The target is a DUF2845 domain-containing protein from Colwelliaceae. Its site is a face of β-strands and adjoining loops, where a hydrophobic patch lies beside an acidic edge.

Target sequence: MMKYTLVTLCVLALWTESIAAAERERATIRCKGGHVRGGMEKFKVMSICGTPLDSDVVSGADQVKVEKLLYKLKKSPSAPLIIFTFKGGRLFSIVESS

Starting binder, a helical minibinder of 93 residues: DKQEEVRNFLRSGKNLYRGLRSNNQLEILIFLLKVILKRAVKAGAPVRDMAQFIALAQALLLRARTKSQAARIRRLIRRGEIFFQQQEQKQQQ

Co-folded model of the target and the binder:
Amino acid sequence: MMKYTLVTLCVLALWTESIAAAERERATIRCKGGHVRGGMEKFKVMSICGTPLDSDVVSGADQVKVEKLLYKLKKSPSAPLIIFTFKGGRLFSIVESS
Amino acid sequence: DKQEEVRNFLRSGKNLYRGLRSNNQLEILIFLLKVILKRAVKAGAPVRDMAQFIALAQALLLRARTKSQAARIRRLIRRGEIFFQQQEQKQQQ
């Protein structure tokens, strides 16, 4: 019984290190031009946050257009990435990853 | 430094992979792989970094939930392998 406690603690310690690298989904984020929240149109978000570092359009032949914008809000190479996902031209999600 | 930026994007991709739980996160990772590949080609990324890109994309392929996702990831792997071979050839000159 007792010897399994030590092994469990070692395994949990390894897993907790992995969890510390998790990304964060956000309801809002602040750019230089103001705040951004769900439902905003893509061009409004771009007017608030500026030119994205990169973008992509992922659309099915018969489905709603899905667009993604990549931002970094700080100039540091290690600054978090911000990913906006738009569905039908409206902001669906904000993900921050570092 | 453009090559350092690619390495930082690769780190972010690995972190997203470790936390991958949802289809939305999977789609974000596919998008990020496209960005990393584009940036790596423009930066002339060394074979070491391209090996990390290919390894990450291969790991993600195992988690694909749809045939469409798998096909998109396979295309990224193939493009990455082509560029890796080009960079390998330059290294031998």
């Amino acid at each position: 019984m007792m010897k399994y406690t030590l092994v469990t603690l070692c395994v949990l310690a390894l897993w907790t290190e992995s969890i510390a690298a998790a990304e964060r989904e956000r309801a809002t984020i602040r750019c230089k031009g103001g705040h951004v929240r769900g439902g905003m149109e893509k061009f409004k978000v771009m007017s608030i946050c500026g030119t994205p570092l990169d973008s992509d359009v992922v659309s099915g032949a018969d489905q709603v257009k899905v667009e993604k914008l990549l931002y970094k809000l700080k100039k540091s190479p290690s600054a978090p990435l911000i990913i906006f996902t738009f569905k039908g031209g409206r902001l669906f999600s904000i993900v921050e990853s570092s | 430094d453009k090559q350092e930026e690619v390495r930082n994007f690769l780190r972010s991709g690995k972190n997203l992979y470790r936390g991958l739980r949802s289809n939305n996160q999977l789609e974000i990772l596919i998008f990020l792989l496209k960005v990393i590949l584009k940036r790596a080609v423009k930066a002339g990324a060394p074979v070491r970094d391209m090996a990390q890109f290919i390894a990450l994309a291969q790991a993600l392929l195992l988690r694909a939930r749809t045939k469409s996702q798998a096909a998109r990831i396979r295309r990224l792997i193939r493009r990455g392998e082509i560029f890796f071979q080009q960079q390998e050839q330059k290294q031998q000159q």

All structures and binding effects here are predictions, not measurements. At the start, binder helices 1 and 2 cover the target's Leu70, Leu81, Ile83 and Val95, while basic residues on helix 2 pair with target Asp54 and Asp56. Each mutant is built from the incumbent, the best binder so far, and compared with it.

What does Val35Met do in helix 2?

Result: It ranks far worse, and cannot be placed on the target with confidence. Binder Val35 rests against target Asp54 and Leu70, where the longer methionine may not fit.

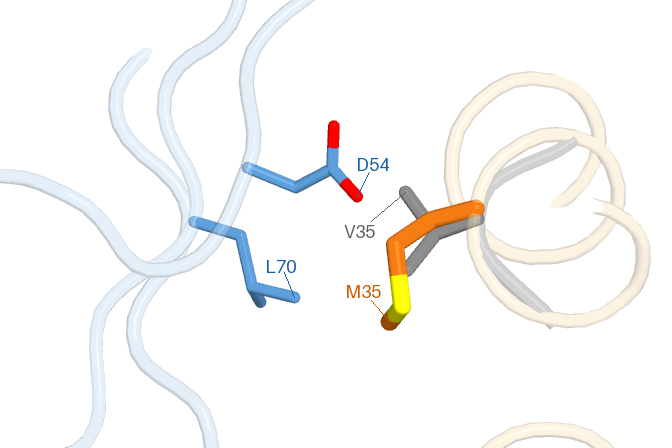
Val35Met overlaid on the earlier pose, with the old side chain gray, the new one orange, and target Asp54 and Leu70 blue. Here and below, any dashes link polar atoms that lie close in one sampled model; only those that persist from model to model count as bonds in the text.

How does Arg18His + Gln25Met, spanning helices 1 and 2, fare?

Result: The pair greatly outperforms the start in silico and becomes the incumbent. Binder Arg18 has no stable partner, whereas His18 meets target Ser18. Binder Gln25 only grazes target Glu23, whereas Met25 lies against target Val95, and binder Ile28 now reaches target Lys68. Extra hydrophobic cover plausibly helps, but neither mutation can be credited alone.

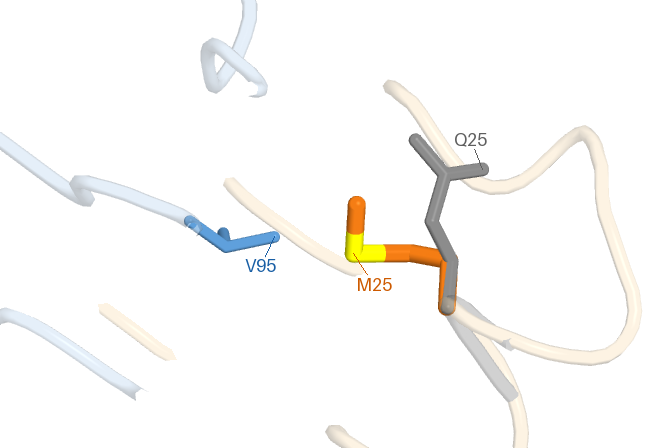
Gln25Met beside target Val95, with the old binder overlaid on the new pose.

What follows from Phe9Met in helix 1?

Result: It is predicted to weaken binding. The binder's ring sits against target Leu70 and Leu81, which methionine only brushes. Hydrophobicity alone seems insufficient without the ring's breadth.

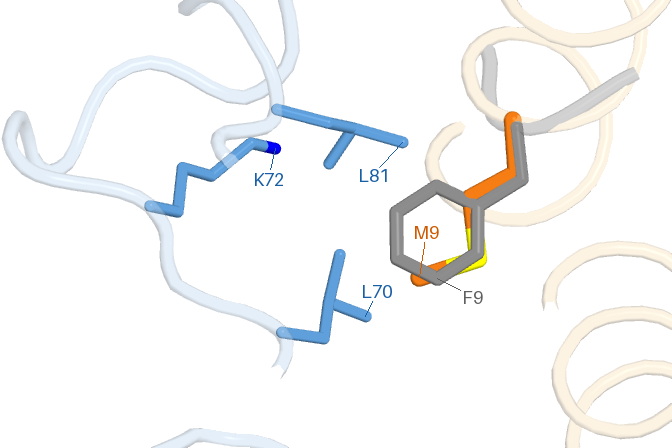
Phe9Met with target Leu70, Lys72 and Leu81.

Where does Asn8Phe, one position earlier, rank?

Result: Far worse than the incumbent. Binder Asn8 touches target Pro77 and hydrogen-bonds to its backbone, while phenylalanine meets target Leu81 instead. Binder Ser12 loses target Leu81 and binder Ile28 loses target Lys68, suggesting that the ring disturbs the wider fit.

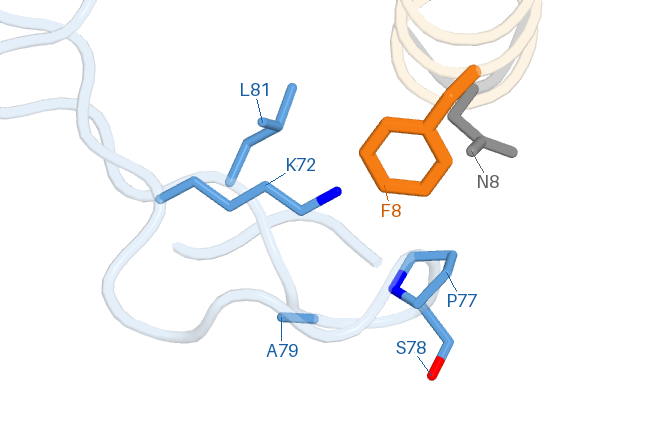
Asn8Phe with target Lys72, Pro77 and Leu81.

What about Lys14Phe, also in helix 1?

Result: This mutant underperforms badly in silico, with no reliable binding arrangement. Binder Lys14 only skims target Leu14, so its contacts do not explain the drop.

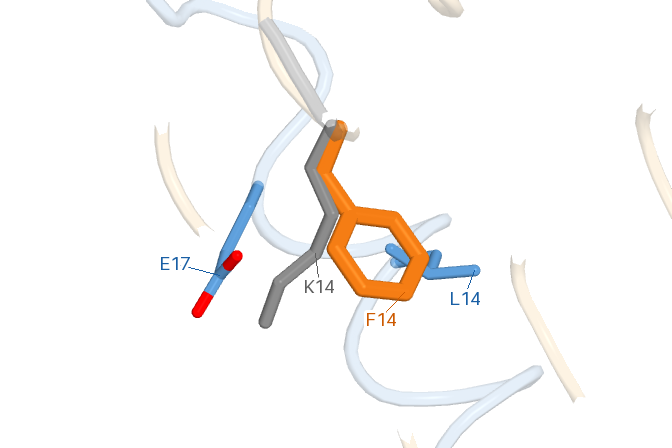
Lys14Phe overlaid on the earlier pose, near target Leu14 and Glu17.

How does Glu88Gln, which removes a charge from helix 4, compare?

Result: It ranks better and is carried forward. Binder Glu88 grazes target Tyr4, and glutamine has no lasting contact, leaving the gain unexplained.

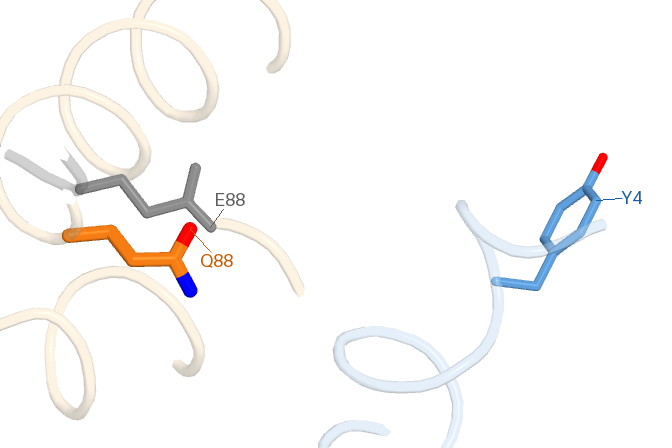
Glu88Gln with target Tyr4.

What happens with Glu27Phe + Val35Ala in helix 2?

Result: The pair is predicted to weaken binding. Binder Glu27 scarcely reaches target Lys68, but Phe27, in a different pose, covers target Asp54 through Asp56, Lys68 through Leu70, and Ile83. Binder Ala35 loses valine's contact with target Asp54. A well-connected new ring does not guarantee a better design, though the two mutations' effects cannot be separated.

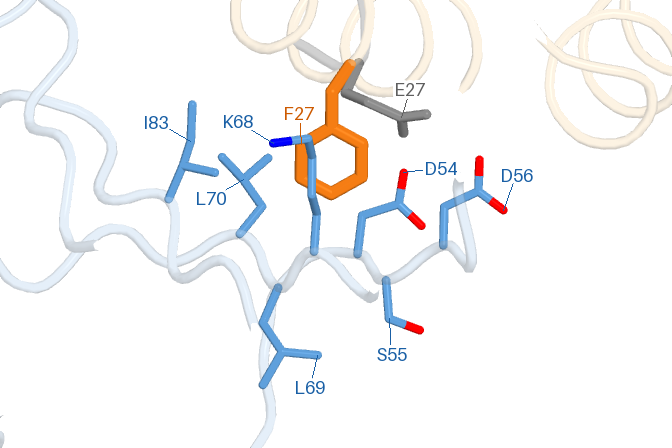
Glu27Phe with target Asp56, Lys68, Leu70 and Ile83, the old binder overlaid on the new pose.

What comes of Ile28Leu, an exchange of isomers in helix 2?

Result: It ranks far worse, and its placement becomes uncertain. Binder Ile28 nestles against target Lys68, Ile83 and Val95. Leucine has the same volume but branches farther from the backbone, a shape this spot may not accommodate.

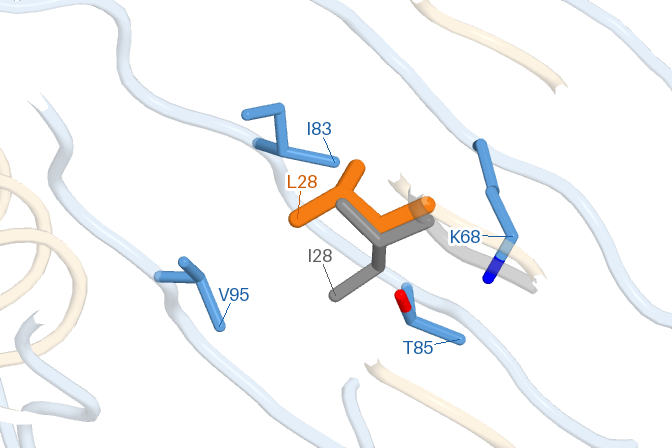
Ile28Leu overlaid on the earlier pose, with target Lys68, Ile83 and Val95.

How does Asn15Trp + Val35Asn, in helices 1 and 2, perform?

Result: It underperforms heavily in silico, yielding no dependable pose. In the incumbent, binder Asn15 touches target Ala21 and hydrogen-bonds to the backbone of target Ser98, while binder Val35 meets target Asp54. Added bulk at the first position or polarity at the second could be responsible.

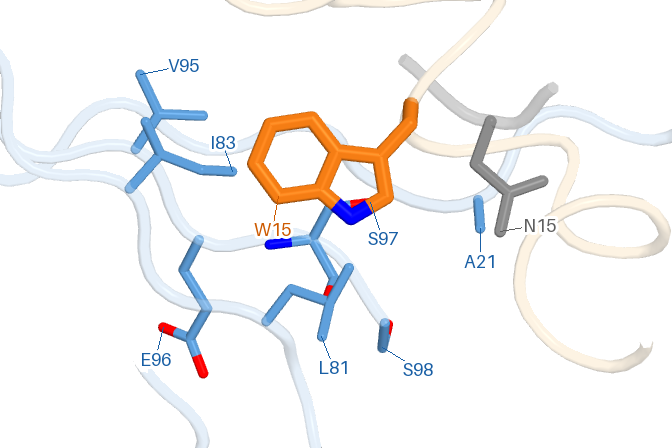
Asn15Trp overlaid on the earlier pose, with target Ala21, Ser97 and Ser98.

And His18Phe + Lys38Tyr, on the same two helices?

Result: Predicted binding is much weaker, and no trustworthy complex emerges. Binder His18 contacts target Trp15 and hydrogen-bonds to target Ser18, while binder Lys38 forms a salt bridge with target Asp54. Phenylalanine cannot make that hydrogen bond and tyrosine lacks the charge, so either loss may matter.

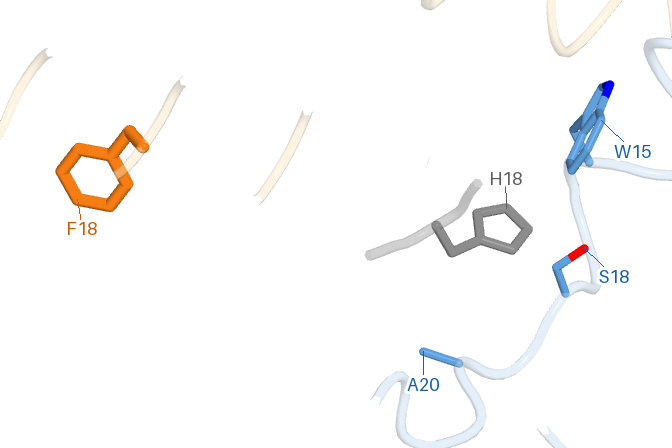
His18Phe overlaid on the earlier pose, with target Trp15, Ser18 and Ala20.

What does Ile28Ala do in helix 2?

Result: It outperforms the incumbent by a wide margin in silico and replaces it. Alanine keeps target Ile83 and Val95 but lets go of target Lys68. Binder Arg11 takes over from Asn8 in bonding to the backbone of target Pro77, and binder Leu16 reaches target Val95. Binder Ser22 gains a hydrogen bond to target Glu25, while binder Asn24 loses one to target Ser93. A smaller side chain may let both helices settle more comfortably, which would also fit the leucine result.

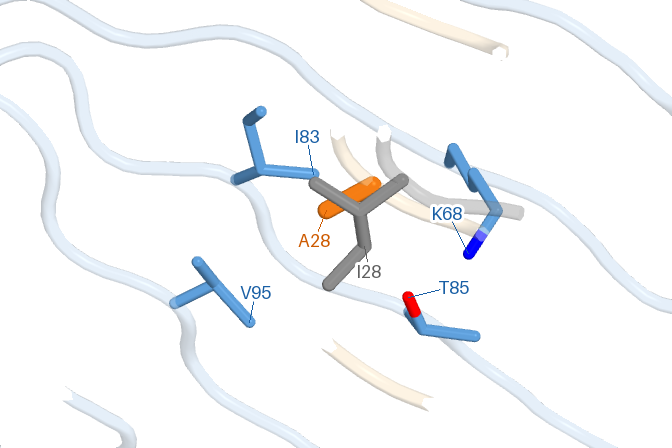
Ile28Ala with target Lys68, Ile83 and Val95.

Where does Asn15Phe + Arg21Thr, in helix 1 and the following loop, land?

Result: It ranks far worse. Binder position 15 trades its contact with target Ser98 for a faint one with target Glu23, and position 21 stops brushing target Glu23 and Arg24. The binder shifts, gaining contacts such as Leu32 with target Leu70, but its Arg11 loses target Pro77 and its Leu16 leaves target Val95 and Ser97. Bulk at position 15 is a plausible but unisolated cause.

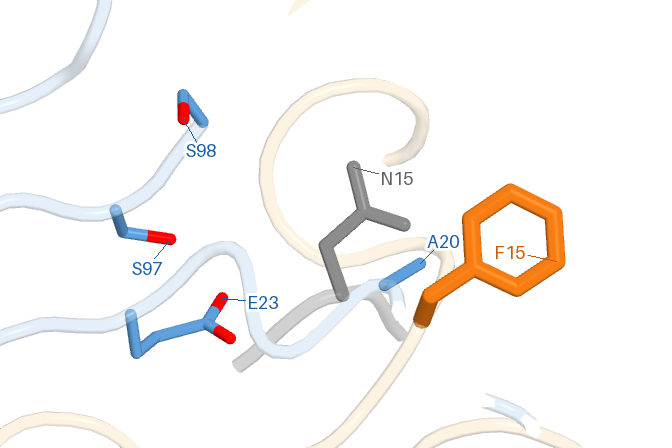
Asn15Phe with target Glu23, Ser97 and Ser98.

What is the effect of Asn8Gln in helix 1?

Result: The ranking is essentially unchanged, and the incumbent stays. Binder Asn8 by now only grazes target Pro77, whereas glutamine rests against it and hydrogen-bonds to target Lys72. The benefit may be offset by restraining a more flexible side chain.

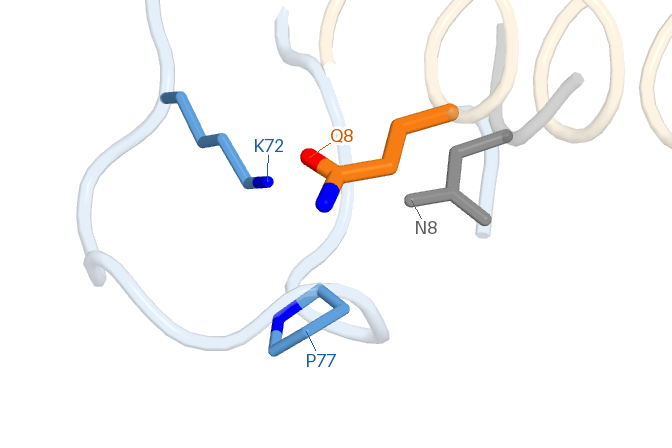
Asn8Gln with target Lys72 and Pro77.

How does Ala28Gly fare in helix 2?

Result: It roughly ties in silico, so alanine is retained. Alanine's packing against target Ile83 and Val95 gives way to glancing contacts with target Lys68 and Ile83. Smallness seems to matter more here than the methyl group's own contacts.

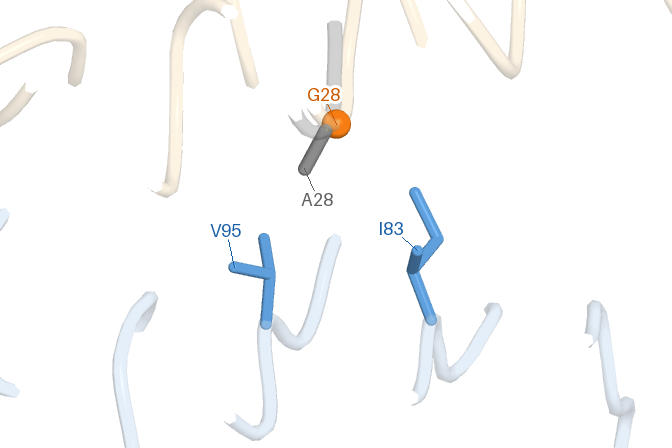
Ala28Gly with target Ile83 and Val95.

What about Arg21Lys in the loop?

Result: Predicted binding is about the same, and the mutation is not kept. Arginine's light touch on target Glu23 and Arg24 disappears with lysine, so it probably contributes little.

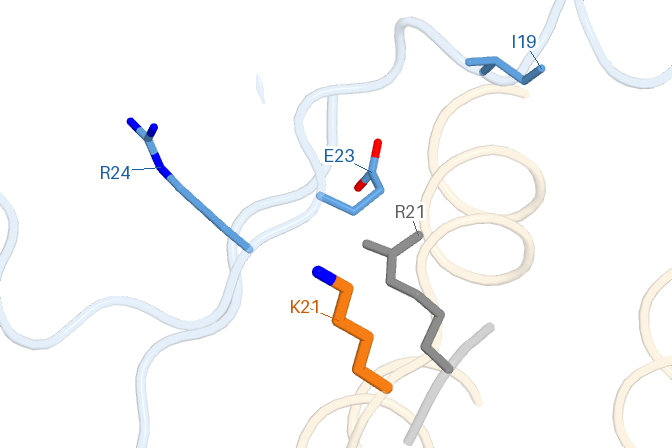
Arg21Lys with target Ile19, Glu23 and Arg24.

What follows from Phe31Leu in helix 2?

Result: It is predicted to weaken binding sharply. Binder Phe31 spans target Ser55, Asp56, Lys68, Leu69, Leu70 and Ile83, of which leucine keeps only Ser55, Lys68 and Leu70. The pose shifts and new contacts form, but binder Phe9, Arg11 and Ser12 lose target Leu70, Pro77 and Leu81, respectively. The ring appears to hold the binder in register.

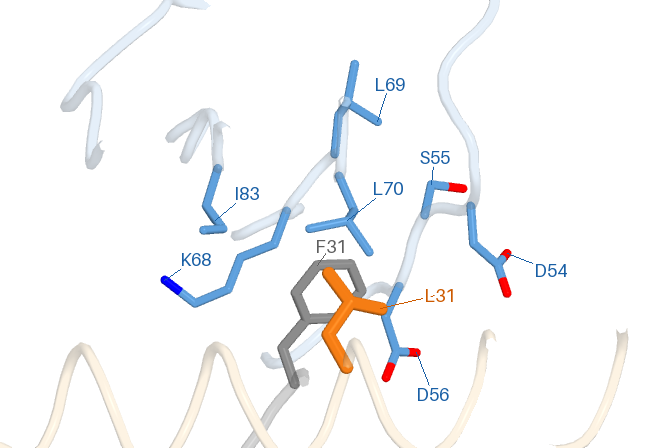
Phe31Leu with target Ser55, Asp56, Lys68, Leu70 and Ile83.

The best design overall carries Arg18His + Gln25Met + Ile28Ala + Glu88Gln. It ranks far better than the start, with a confidently predicted interface.

Final sequence: DKQEEVRNFLRSGKNLYHGLRSNNMLEALIFLLKVILKRAVKAGAPVRDMAQFIALAQALLLRARTKSQAARIRRLIRRGEIFFQQQQQKQQQ

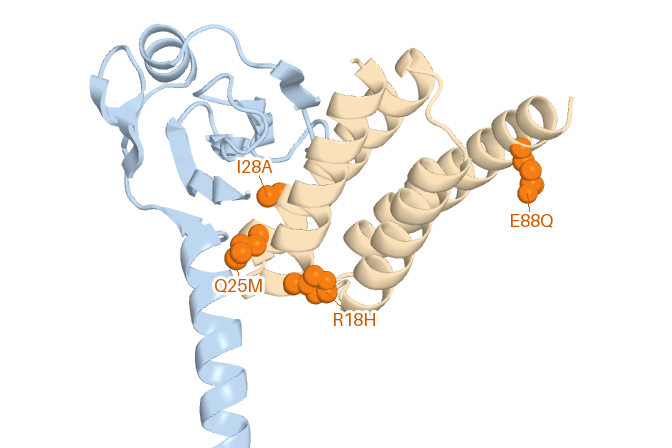
The final complex, with the target pale blue, the binder pale orange and the mutated side chains as orange spheres.

For this target, the predictions favor broad aromatic rings at binder positions 9 and 31, over target Leu70, Leu81 and Ile83. They favor a small residue at binder position 28 and a compact valine at 35. Binder Leu16, Met25 and Leu32 complete the hydrophobic cover, although Met25 is supported only together with His18. Gln88 is preferred for no evident reason.

Around this core, the favored model pairs binder Lys34 with target Asp56, and binder Lys38 and Arg39 with target Asp54. Binder Arg11 hydrogen-bonds to the backbone of target Pro77, and binder Ser22 and Asn24 to target Glu25, though none of these polar contacts is tested alone.

The predictions argue against replacing the binder's two rings with aliphatic chains, or placing leucine at 28, methionine at 35, or phenylalanine at 8 or 14. Aromatics also look unpromising at 15, as do Phe18, Phe27 and Tyr38, but that evidence comes only from paired mutations.